# A nanobody against Immunity protein 50

The target is Immunity protein 50 of a polymorphic toxin system, from Granulicella aggregans.

Target sequence: MQVLDIQGYSYEPSEGLLRTLNRSLVTSGGWVIDRRPISSTNYEFTLEIELRFVLDLYAGVIASGVELTRANHLAFTDLCTCRLHLKGSSELRQIIGIRLEVCFLSQQGSNALLHPGYSVA

Starting nanobody, numbered sequentially along the chain: QVQLVEYGGGSVQAGGYLRLSCVASGSTFDIELMGWYRQAPGKERELVASILRDGRTSYADSVKGRFTISRDNAKNTVYLQMNSLKPEDTAVYYCAANGVDDDFDPYWGQGTQVTVSS

Predicted complex (target, then binder):
């Protein structure tokens, strides 16, 4: 199975955006296999999706408030517009994997995370 | 919490048909995506077919034209009609579901065996 690695960021609070992003991924036809924090500010979604839905997925990621690098915009557009050869026309699989990492820039709380009464949630 | 229960597995000869169903129970109002995975011995689990709440469907290439997925949203039930079965379709078939809110992990059924003999 082909896997695409995508990195993005957001200035929005993680709680709201992660919920909105998950909804966008699933309603686009993406199977969210896993979501995990990889640091205090970064989260990773692992998903599987049929290649023909990747345009809808891309639009949903942007609409959720995730900002993408230029390279990641290009990676998505290559999949959406001209990537028939990625399907392997003689192969029967059209499902791809995506690992989507989101960095939450507004939540860089260096000392706030050590405050006991604030960090319990 | 959502529980998924599969029905309809069994043994058939090549060229035959089976119909699987999967009933979701519990906190099911959040479920958006339902579908079927399968796992043959010694192989990785693979997505077979999926259906969104609005009825949009997806199929693996290996089953397209032979399998049809459908769903009854009022009953939280998904069906898989499997026609023109081949020995290569022999696997354990798992019902799966994703919600859209805070429970991000997919729900899985216990699986039902489908065996297609030549």
């Amino acid at each position: 199975m082909q896997v695409l690695d995508i990195q993005g960021y957001s200035y929005e609070p993680s709680e709201g955006l992660l919920r909105t992003l998950n909804r966008s991924l699933v309603t686009s036809g993406g199977w969210v296999i896993d979501r995990r924090p990889i640091s205090s500010t970064n989260y990773e979604f692992t998903l599987e999706i049929e290649l023909r839905f990747v345009l809808d997925l891309y639009a949903g990621v942007i609409a959720s408030g995730v900002e993408l690098t230029r390279a990641n915009h290009l990676a998505f557009t290559d999949l959406c517009t001209c990537r028939l050869h990625l399907k392997g026309s003689s192969e029967l699989r059209q499902i791809i994997g995506i690992r989507l990492e989101v960095c939450f820039l507004s939540q860089q709380g260096s000392n706030a995370l050590l405050h006991p009464g604030y960090s319990v949630a | 919490q959502v529980q998924l229960v599969e029905y309809g597995g069994g043994s058939v000869q090549a060229g035959g048909y089976l119909r699987l169903s999967c009933v979701a129970s519990g906190s099911t109002f959040d479920i958006e995506l339902m579908g079927w995975y399968r796992q043959a011995p010694g192989k990785e689990r693979e997505l077979v077919a999926s259906i969104l709440r609005d009825g949009r469907t997806s199929y693996a290439d290996s089953v397209k034209g032979r399998f049809t997925i459908s769903r009854d949203n009022a009953k939280n039930t998904v069906y898989l009609q499997m026609n023109s079965l081949k020995p290569e379709d022999t696997a354990v078939y798992y019902c799966a579901a994703n919600g859209v809110d805070d429970d991000f992990d997919p729900y899985w059924g216990q699986g039902t065996q489908v065996t297609v003999s030549s």

All structures and binding outcomes here are computational estimates, and none has been measured.

## Along the target's helix and strands

The first variant combines Glu32Leu in CDR1 with Leu52Glu and Thr57Ser in CDR2. Glu32 rests against target Val26 and Thr27, Leu52 lies over target Thr27 and Gly29, and the Thr57 backbone hydrogen-bonds to target Arg52. Under these swaps, predicted binding is far worse, and the starting sequence remains the working design. The variant cannot be placed reliably on the target. A carboxylate may be costly where leucine covered an uncharged surface, but the three effects cannot be separated.

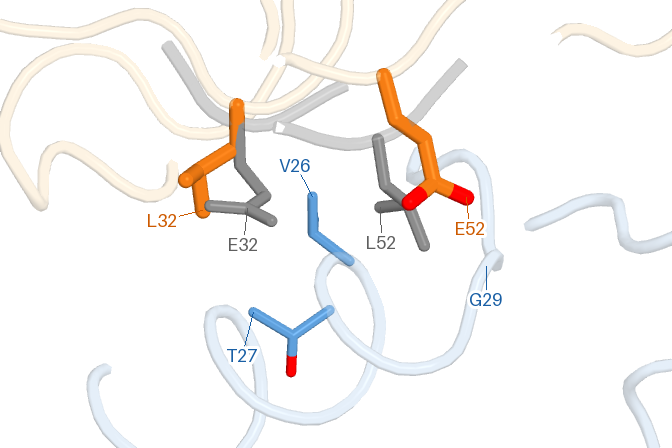
Glu32Leu and Leu52Glu beside target Val26, Thr27 and Gly29, with old side chains in gray, new ones in orange and target residues in blue. Dashes in these pictures mark polar contacts in a single prediction; the discussion ignores those that don't recur across predictions.

In CDR3, Asp105Asn replaces an aspartate that sits close to target Asp34. Adding this swap should make binding tighter, and the variant becomes the working design. Asn105 only grazes target Ile33, Asp34 and Arg35, while binder Leu33 picks up target Gly29. The likely benefit is relief of charge repulsion, since the amide keeps the shape of aspartate without its charge.

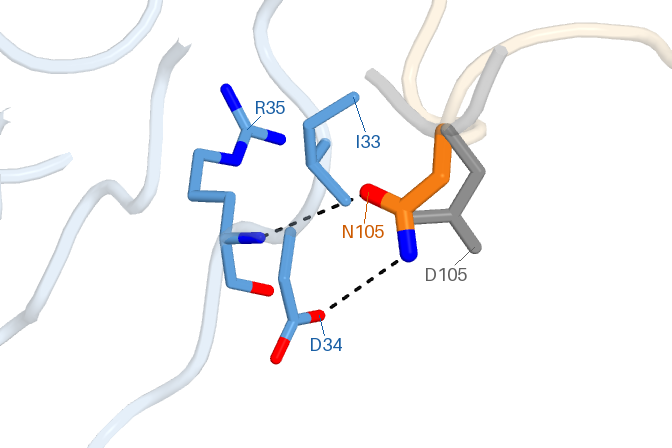
Asp105Asn with target Ile33, Asp34 and Arg35.

Next come Leu33Trp, Thr57Asn and Asn98Thr. Leu33 touches target Gly29 and Trp31, and Thr57 has its backbone bond to target Arg52. Asn98 lies against target Val26 and Trp31 and hydrogen-bonds to the backbone of target Val32. The resulting nanobody is predicted to bind much more loosely than the working design and is set aside. No trustworthy complex emerges. Tryptophan could crowd target Trp31, and threonine may be too short to reach the backbone partner.

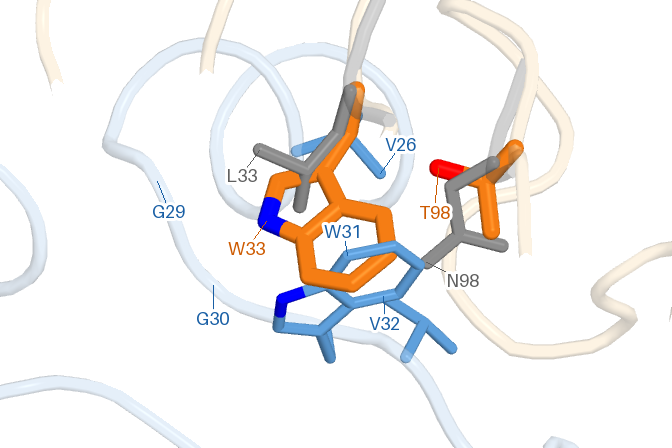
Asn98Thr and Leu33Trp, laid onto the earlier design's pose, with target Val26, Gly29, Gly30, Trp31 and Val32.

Leu52Arg and Tyr59Asp alter a leucine that covers target Gly29 and a tyrosine that skims target Glu50, Arg93 and Ile95. If they are introduced, the predicted verdict is a large impairment, so neither is kept. The new arginine bonds to the backbone of target Ser28 and leans on target Phe53, while Asp59 finds no lasting partner. Binder Arg56 loses a salt bridge to target Asp56, possibly because two nearby arginines compete for room.

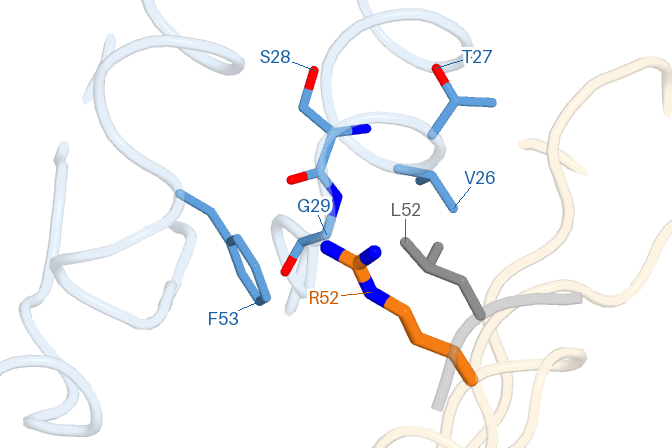
Leu52Arg with target Val26, Thr27, Ser28, Gly29 and Phe53.

Asp102Pro and Pro106Ile both fall in CDR3, where Asp102 hardly reaches target Asn22 and Pro106 sits against target Val32 and Ile33. Under this pair, modelled binding is better, and both swaps join the working design. Pro102 nestles against target Arg19, Asn22 and Arg35, with a backbone hydrogen bond to Arg35, and Ile106 meets target Trp31 and Ile33. Binder Asp101 gives up its salt bridge to target Arg23 and now pairs with target Arg19. Proline may steady the loop and isoleucine may fill the hydrophobic patch better, though neither is tested alone.

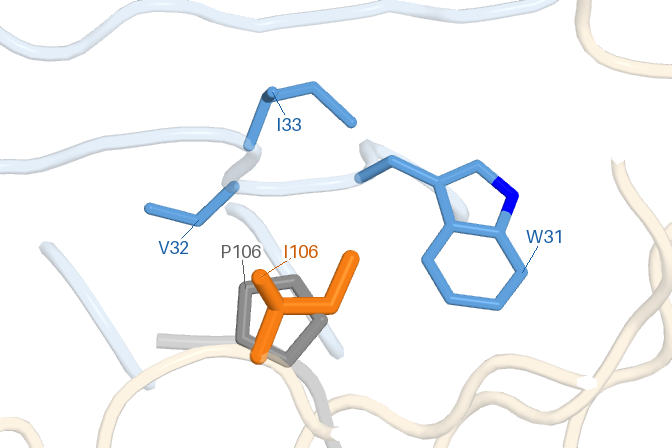
Pro106Ile with target Trp31, Val32 and Ile33.

## CDR2 and neighboring CDR1

Asp54Ser changes a CDR2 residue with no consistent target contact. Adding it should leave binding about the same, and the working design keeps Asp54. The serine also stays clear of the target, which probably explains the indifference. Nearby, binder Arg56 trades its backbone partner from target Thr27 to Ser28 and touches target Phe53, and binder Ser58 hydrogen-bonds to target Glu50.

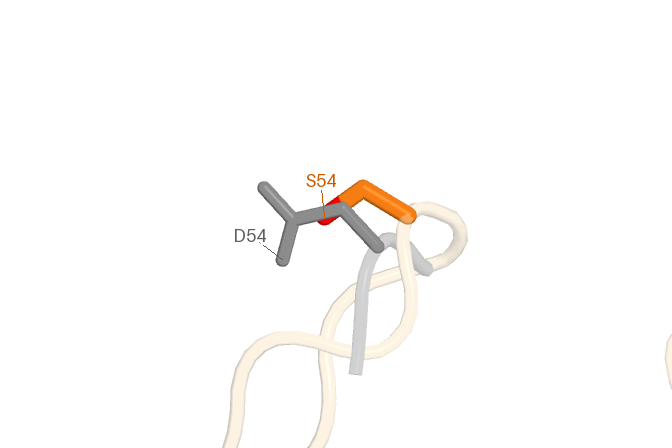
Asp54Ser, with no target residue close enough to be drawn.

Ser58Gly removes a small side chain that rests against target Glu50. This variant is predicted to be a looser binder than the working design, so the serine stays. Glycine only brushes Glu50, binder Leu52 loses target Thr27, and binder Pro102 loses its packing with target Arg35. In this background, serine may help hold CDR2 in position.

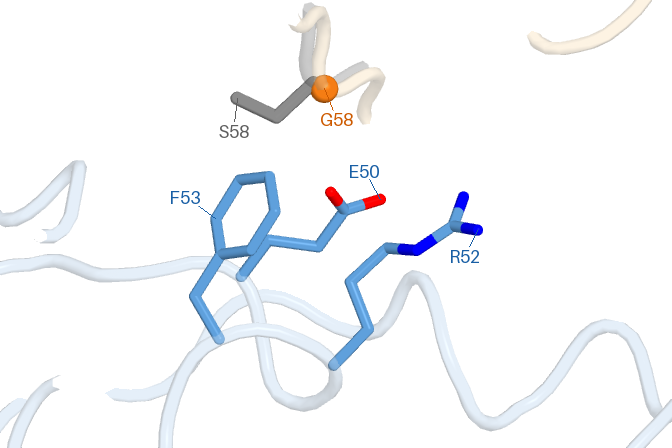
Ser58Gly with target Glu50, Arg52 and Phe53.

Leu33Ser shortens the CDR1 side chain that spans target Gly29 and Trp31. If it is introduced, the expected result is a severe impairment, and it is dropped. Serine still touches Trp31 but no longer reaches Gly29. In CDR3, Val100 comes away from target Val26 and Pro102 loses its packing with target Arg35. Leucine seems to supply nonpolar bulk that seats the neighboring loop as well.

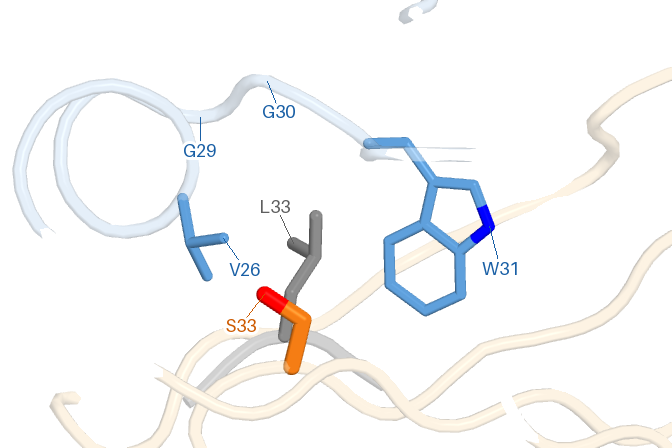
Leu33Ser with target Val26, Gly29, Gly30 and Trp31.

Thr57Leu and Ser58Arg change the residues that meet target Arg52, through the backbone, and target Glu50, respectively. Under these swaps, computed binding is much worse, and the working design stands. Arg58 finds the backbone of target Ser28, the ring of target Phe53 and a salt bridge with target Asp56. However, Leu57 loses the backbone bond, and binder Arg56 lets go of target Thr27. The long arginine may gain its partners by displacing the loop.

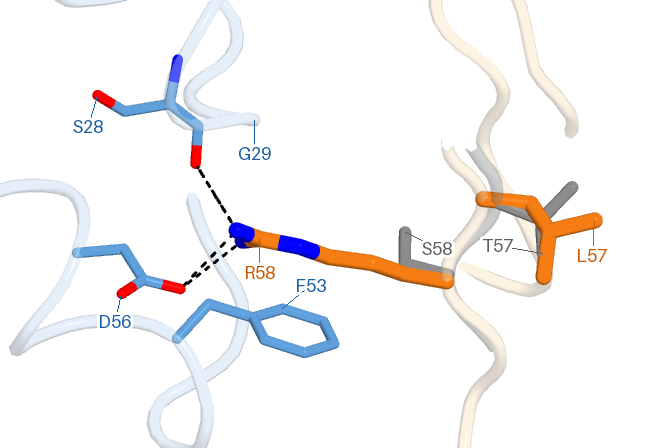
Ser58Arg and Thr57Leu, with the old binder laid onto the new pose, beside target Ser28, Gly29, Phe53 and Asp56.

## The CDR3 loop and the CDR2 flank

Asn98Asp comes with Asp101Gly. Asn98 fits among target Val26, Trp31 and Val32, bonding to the Val32 backbone, and Asp101 forms a salt bridge with target Arg19. Adding the pair should make binding far weaker, so it is discarded. The modelled pose is too uncertain to read. Plausibly, aspartate at 98 puts a charge in nonpolar surroundings and lacks the amide's hydrogen-bond donor, while glycine at 101 forfeits the ion pair.

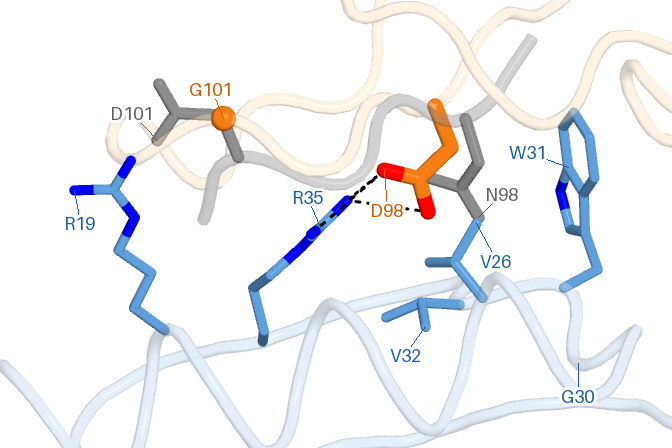
Asn98Asp and Asp101Gly with target Arg19, Val26, Gly30, Trp31, Val32 and Arg35.

The next variant carries Leu52Phe, Arg56Met and Asp103Glu. Leu52 covers target Thr27 and Gly29, Arg56 bonds to the backbone of target Thr27, and Asp103 pairs with target Arg19. It is predicted to bind much less tightly than the working design and is not kept. Phe52 touches target Gly29, and both it and Met56 reach target Phe53. Glu103 keeps the charge but loses the salt bridge, while binder Glu32 slips off target Thr27 and framework Leu47 off target Ile95. The new hydrophobic contacts apparently do not repay these losses.

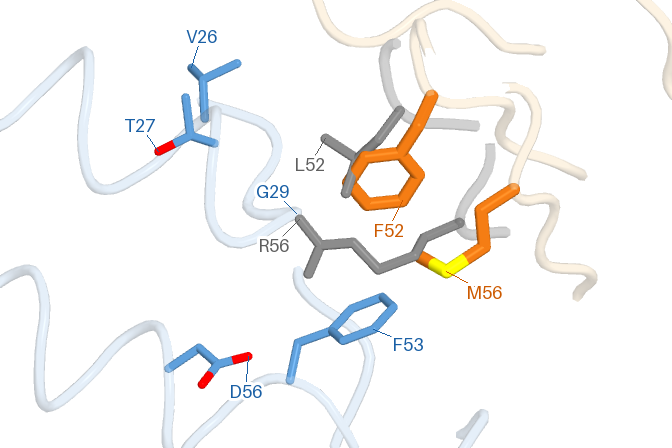
Leu52Phe and Arg56Met with target Val26, Thr27, Gly29, Phe53 and Asp56.

Arg56Tyr, Ser58Asp and Ala97Val replace the arginine bonded to target Thr27, the serine against target Glu50 and an alanine at the fringe of target Trp31. If they are introduced, the forecast is a major impairment, and all are left behind. There is no dependable pose to inspect, but an aspartate beside target Glu50 would be expected to repel it.

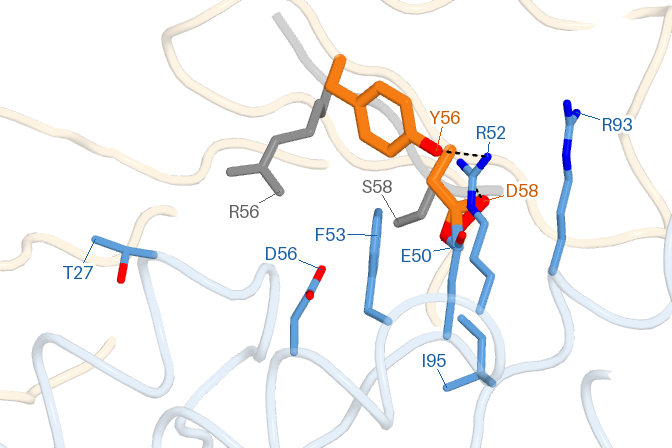
Ser58Asp and Arg56Tyr with target Thr27, Glu50, Arg52, Phe53 and Asp56.

Asp101Thr changes only the carboxylate-bearing residue at 101, which pairs with target Arg19. Under this swap, predicted binding is far worse, so Asp101 stays. Threonine makes no stable contact, and neighboring Pro102 loses its packing against target Asn22 and Arg35. The salt bridge probably anchors this whole turn of CDR3.

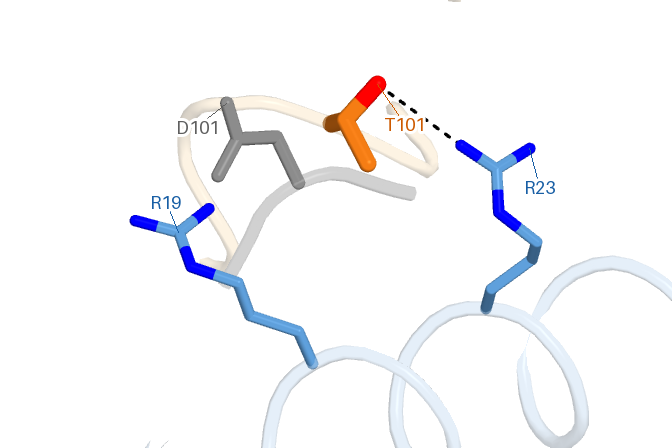
Asp101Thr with target Arg19 and Arg23.

Ser58Ala, Asp101Tyr and Asp103Gln together change the serine at target Glu50 and both aspartates paired with target Arg19. Adding them should weaken binding greatly, and the working design is unchanged. Ala58 touches target Phe53, Tyr101 leans against Arg19, and Gln103 has no regular partner. Binder Pro102 also leaves Arg19, and other packing loosens. In keeping with the threonine result, touching this arginine seems a poor substitute for matching its charge.

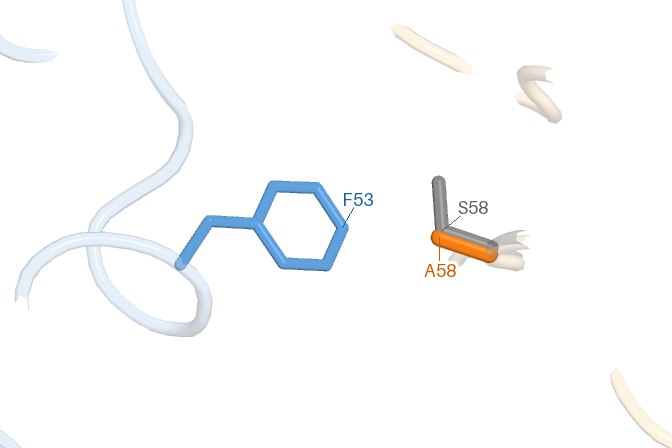
Ser58Ala, with the old binder laid onto the new pose, beside target Phe53.

Arg56His, Ser58Glu and Tyr59Phe all sit on the CDR2 flank. The original residues respectively bond to target Thr27, rest against target Glu50, and lightly touch target Glu50, Arg93 and Ile95. The result is predicted to be a much looser binder and is passed over. Its placement is unreliable, so the cause is uncertain, although it again puts an acid next to target Glu50.

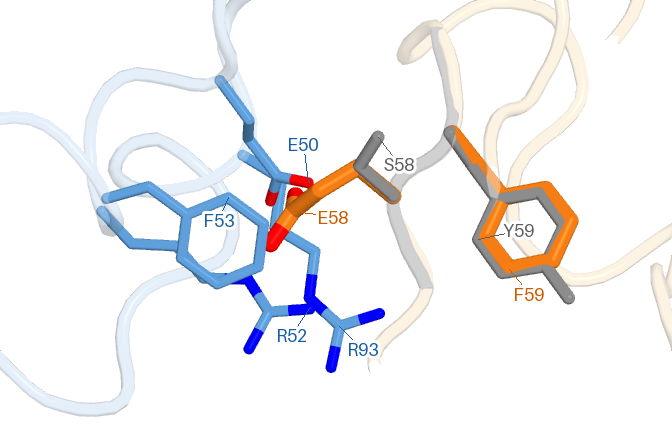
Ser58Glu and Tyr59Phe, laid onto the earlier design's pose, with target Glu50, Arg52, Phe53 and Arg93.

## Around target Val26 and Trp31

Glu32Tyr replaces the CDR1 glutamate lying along target Val26 and Thr27. If it is introduced, the computed verdict is a large impairment, so glutamate is retained. Tyrosine keeps only Thr27, while binder Leu52 loses that same threonine and binder Asn98 loses its packing with target Val32. A rigid ring may fit this helix surface less well than a slender, flexible side chain.

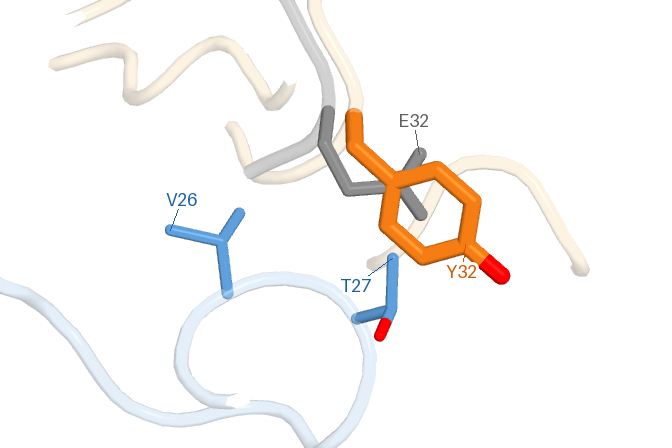
Glu32Tyr with target Val26 and Thr27.

Gly35Asp and Ser50Val change two small binder residues facing target Trp31, the glycine just within reach and the serine directly against it. Under this pair, modelled binding is much worse, and neither is carried forward. No credible docking is found. Both add bulk, and one adds charge, where the target's indole probably needs room.

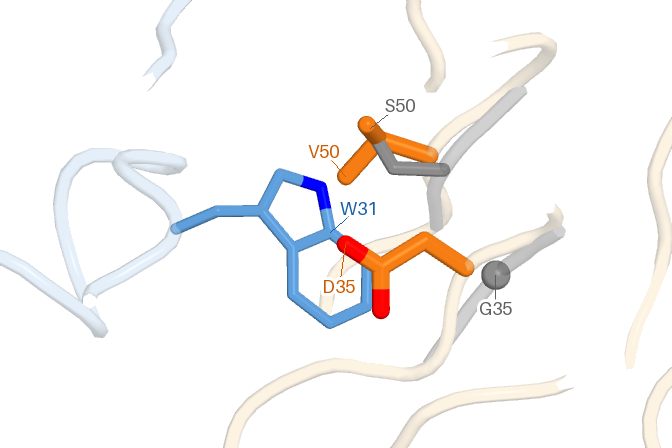
Ser50Val and Gly35Asp, laid onto the earlier design's pose, with target Trp31.

Ser50Gln lengthens that same serine against target Trp31. Adding it should make binding far weaker, so Ser50 remains. Glutamine hydrogen-bonds to Trp31 and to the backbone of target Gly29, and new polar contacts appear elsewhere. Yet packing is lost between binder Tyr37 and target Ile33, binder Ser58 and target Glu50, and binder Val100 and target Val26. The larger residue may wedge the surfaces out of register despite its hydrogen bonds.

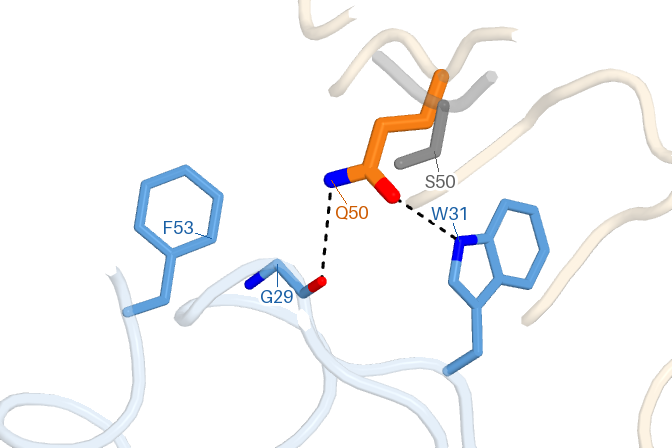
Ser50Gln with target Gly29, Trp31 and Phe53.

Ser58Gly returns, now with Asn98Gln and Phe104Tyr. Ser58 rests against target Glu50, Asn98 sits among target Val26, Trp31 and Val32, and Phe104 only grazes target Arg35. This variant is predicted to bind more tightly and becomes the working design. Gln98 preserves the asparagine's contacts, including the Val32 backbone bond, and the Tyr104 backbone hydrogen-bonds to Arg35. Gly58 lightly touches target Glu50, Arg52 and Phe53. Binder Leu33 gains target Gly30, and binder Leu47 and Ser50 engage Glu50, though binder Arg56 releases target Thr27. Since Ser58Gly alone was unfavorable, the CDR3 swaps may outweigh its cost or shift the fit so that glycine suits it.

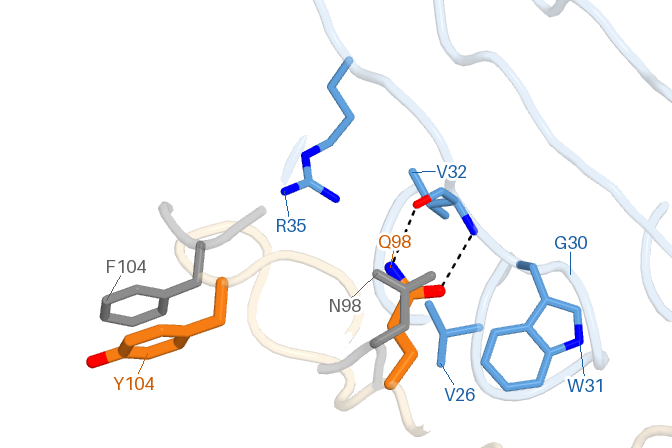
Asn98Gln and Phe104Tyr with target Val26, Gly30, Trp31, Val32 and Arg35.

## What the target wants

The best design overall carries Ser58Gly, Asn98Gln, Asp102Pro, Phe104Tyr, Asp105Asn and Pro106Ile. It is predicted to bind far better than the starting nanobody, and its interface is modelled with confidence.

Final sequence: QVQLVEYGGGSVQAGGYLRLSCVASGSTFDIELMGWYRQAPGKERELVASILRDGRTGYADSVKGRFTISRDNAKNTVYLQMNSLKPEDTAVYYCAAQGVDPDYNIYWGQGTQVTVSS

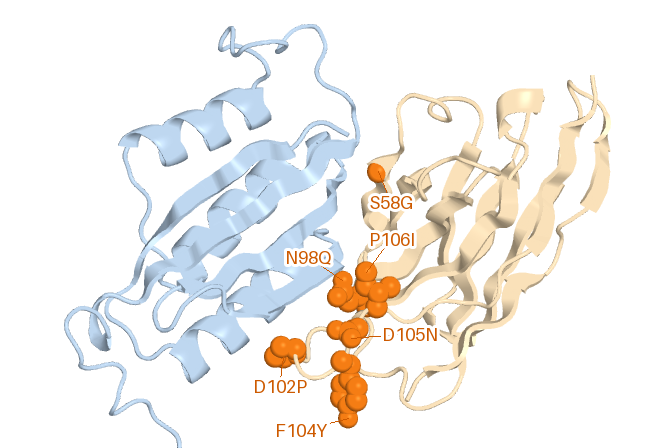
The final complex, with the target in pale blue, the binder in pale orange and side chains that differ from the start as orange spheres.

The predictions favor a close, largely nonpolar fit around target Trp31, supplied by binder Leu33, Tyr37, Leu47, Ala96 and Ile106, with small residues at binder positions 35 and 50. Binder position 98 suits a neutral amide that can bond to the backbone of target Val32. Along the target helix, the favored arrangement has binder Glu32 and Val100 against target Val26, and binder Leu52 over target Thr27 and Gly29.

In CDR3, the models favor aspartates at 101 and 103 facing target Arg19, with the clearest evidence for 101, and a neutral residue at 105 near target Asp34. Pro102 and Tyr104 offer backbone bonds to target Arg35, though each arrived with other swaps. In CDR2, the preferred arrangement keeps Arg56 by target Phe53 and Asp56, the Thr57 backbone on target Arg52, and a very small residue at 58.

The predictions argue against placing acids beside the target's acids, shrinking binder Leu33 to a small polar residue, and enlarging binder positions 32, 50 or 58. They also favor preserving the existing fit over reaching for new hydrogen bonds or salt bridges with longer side chains.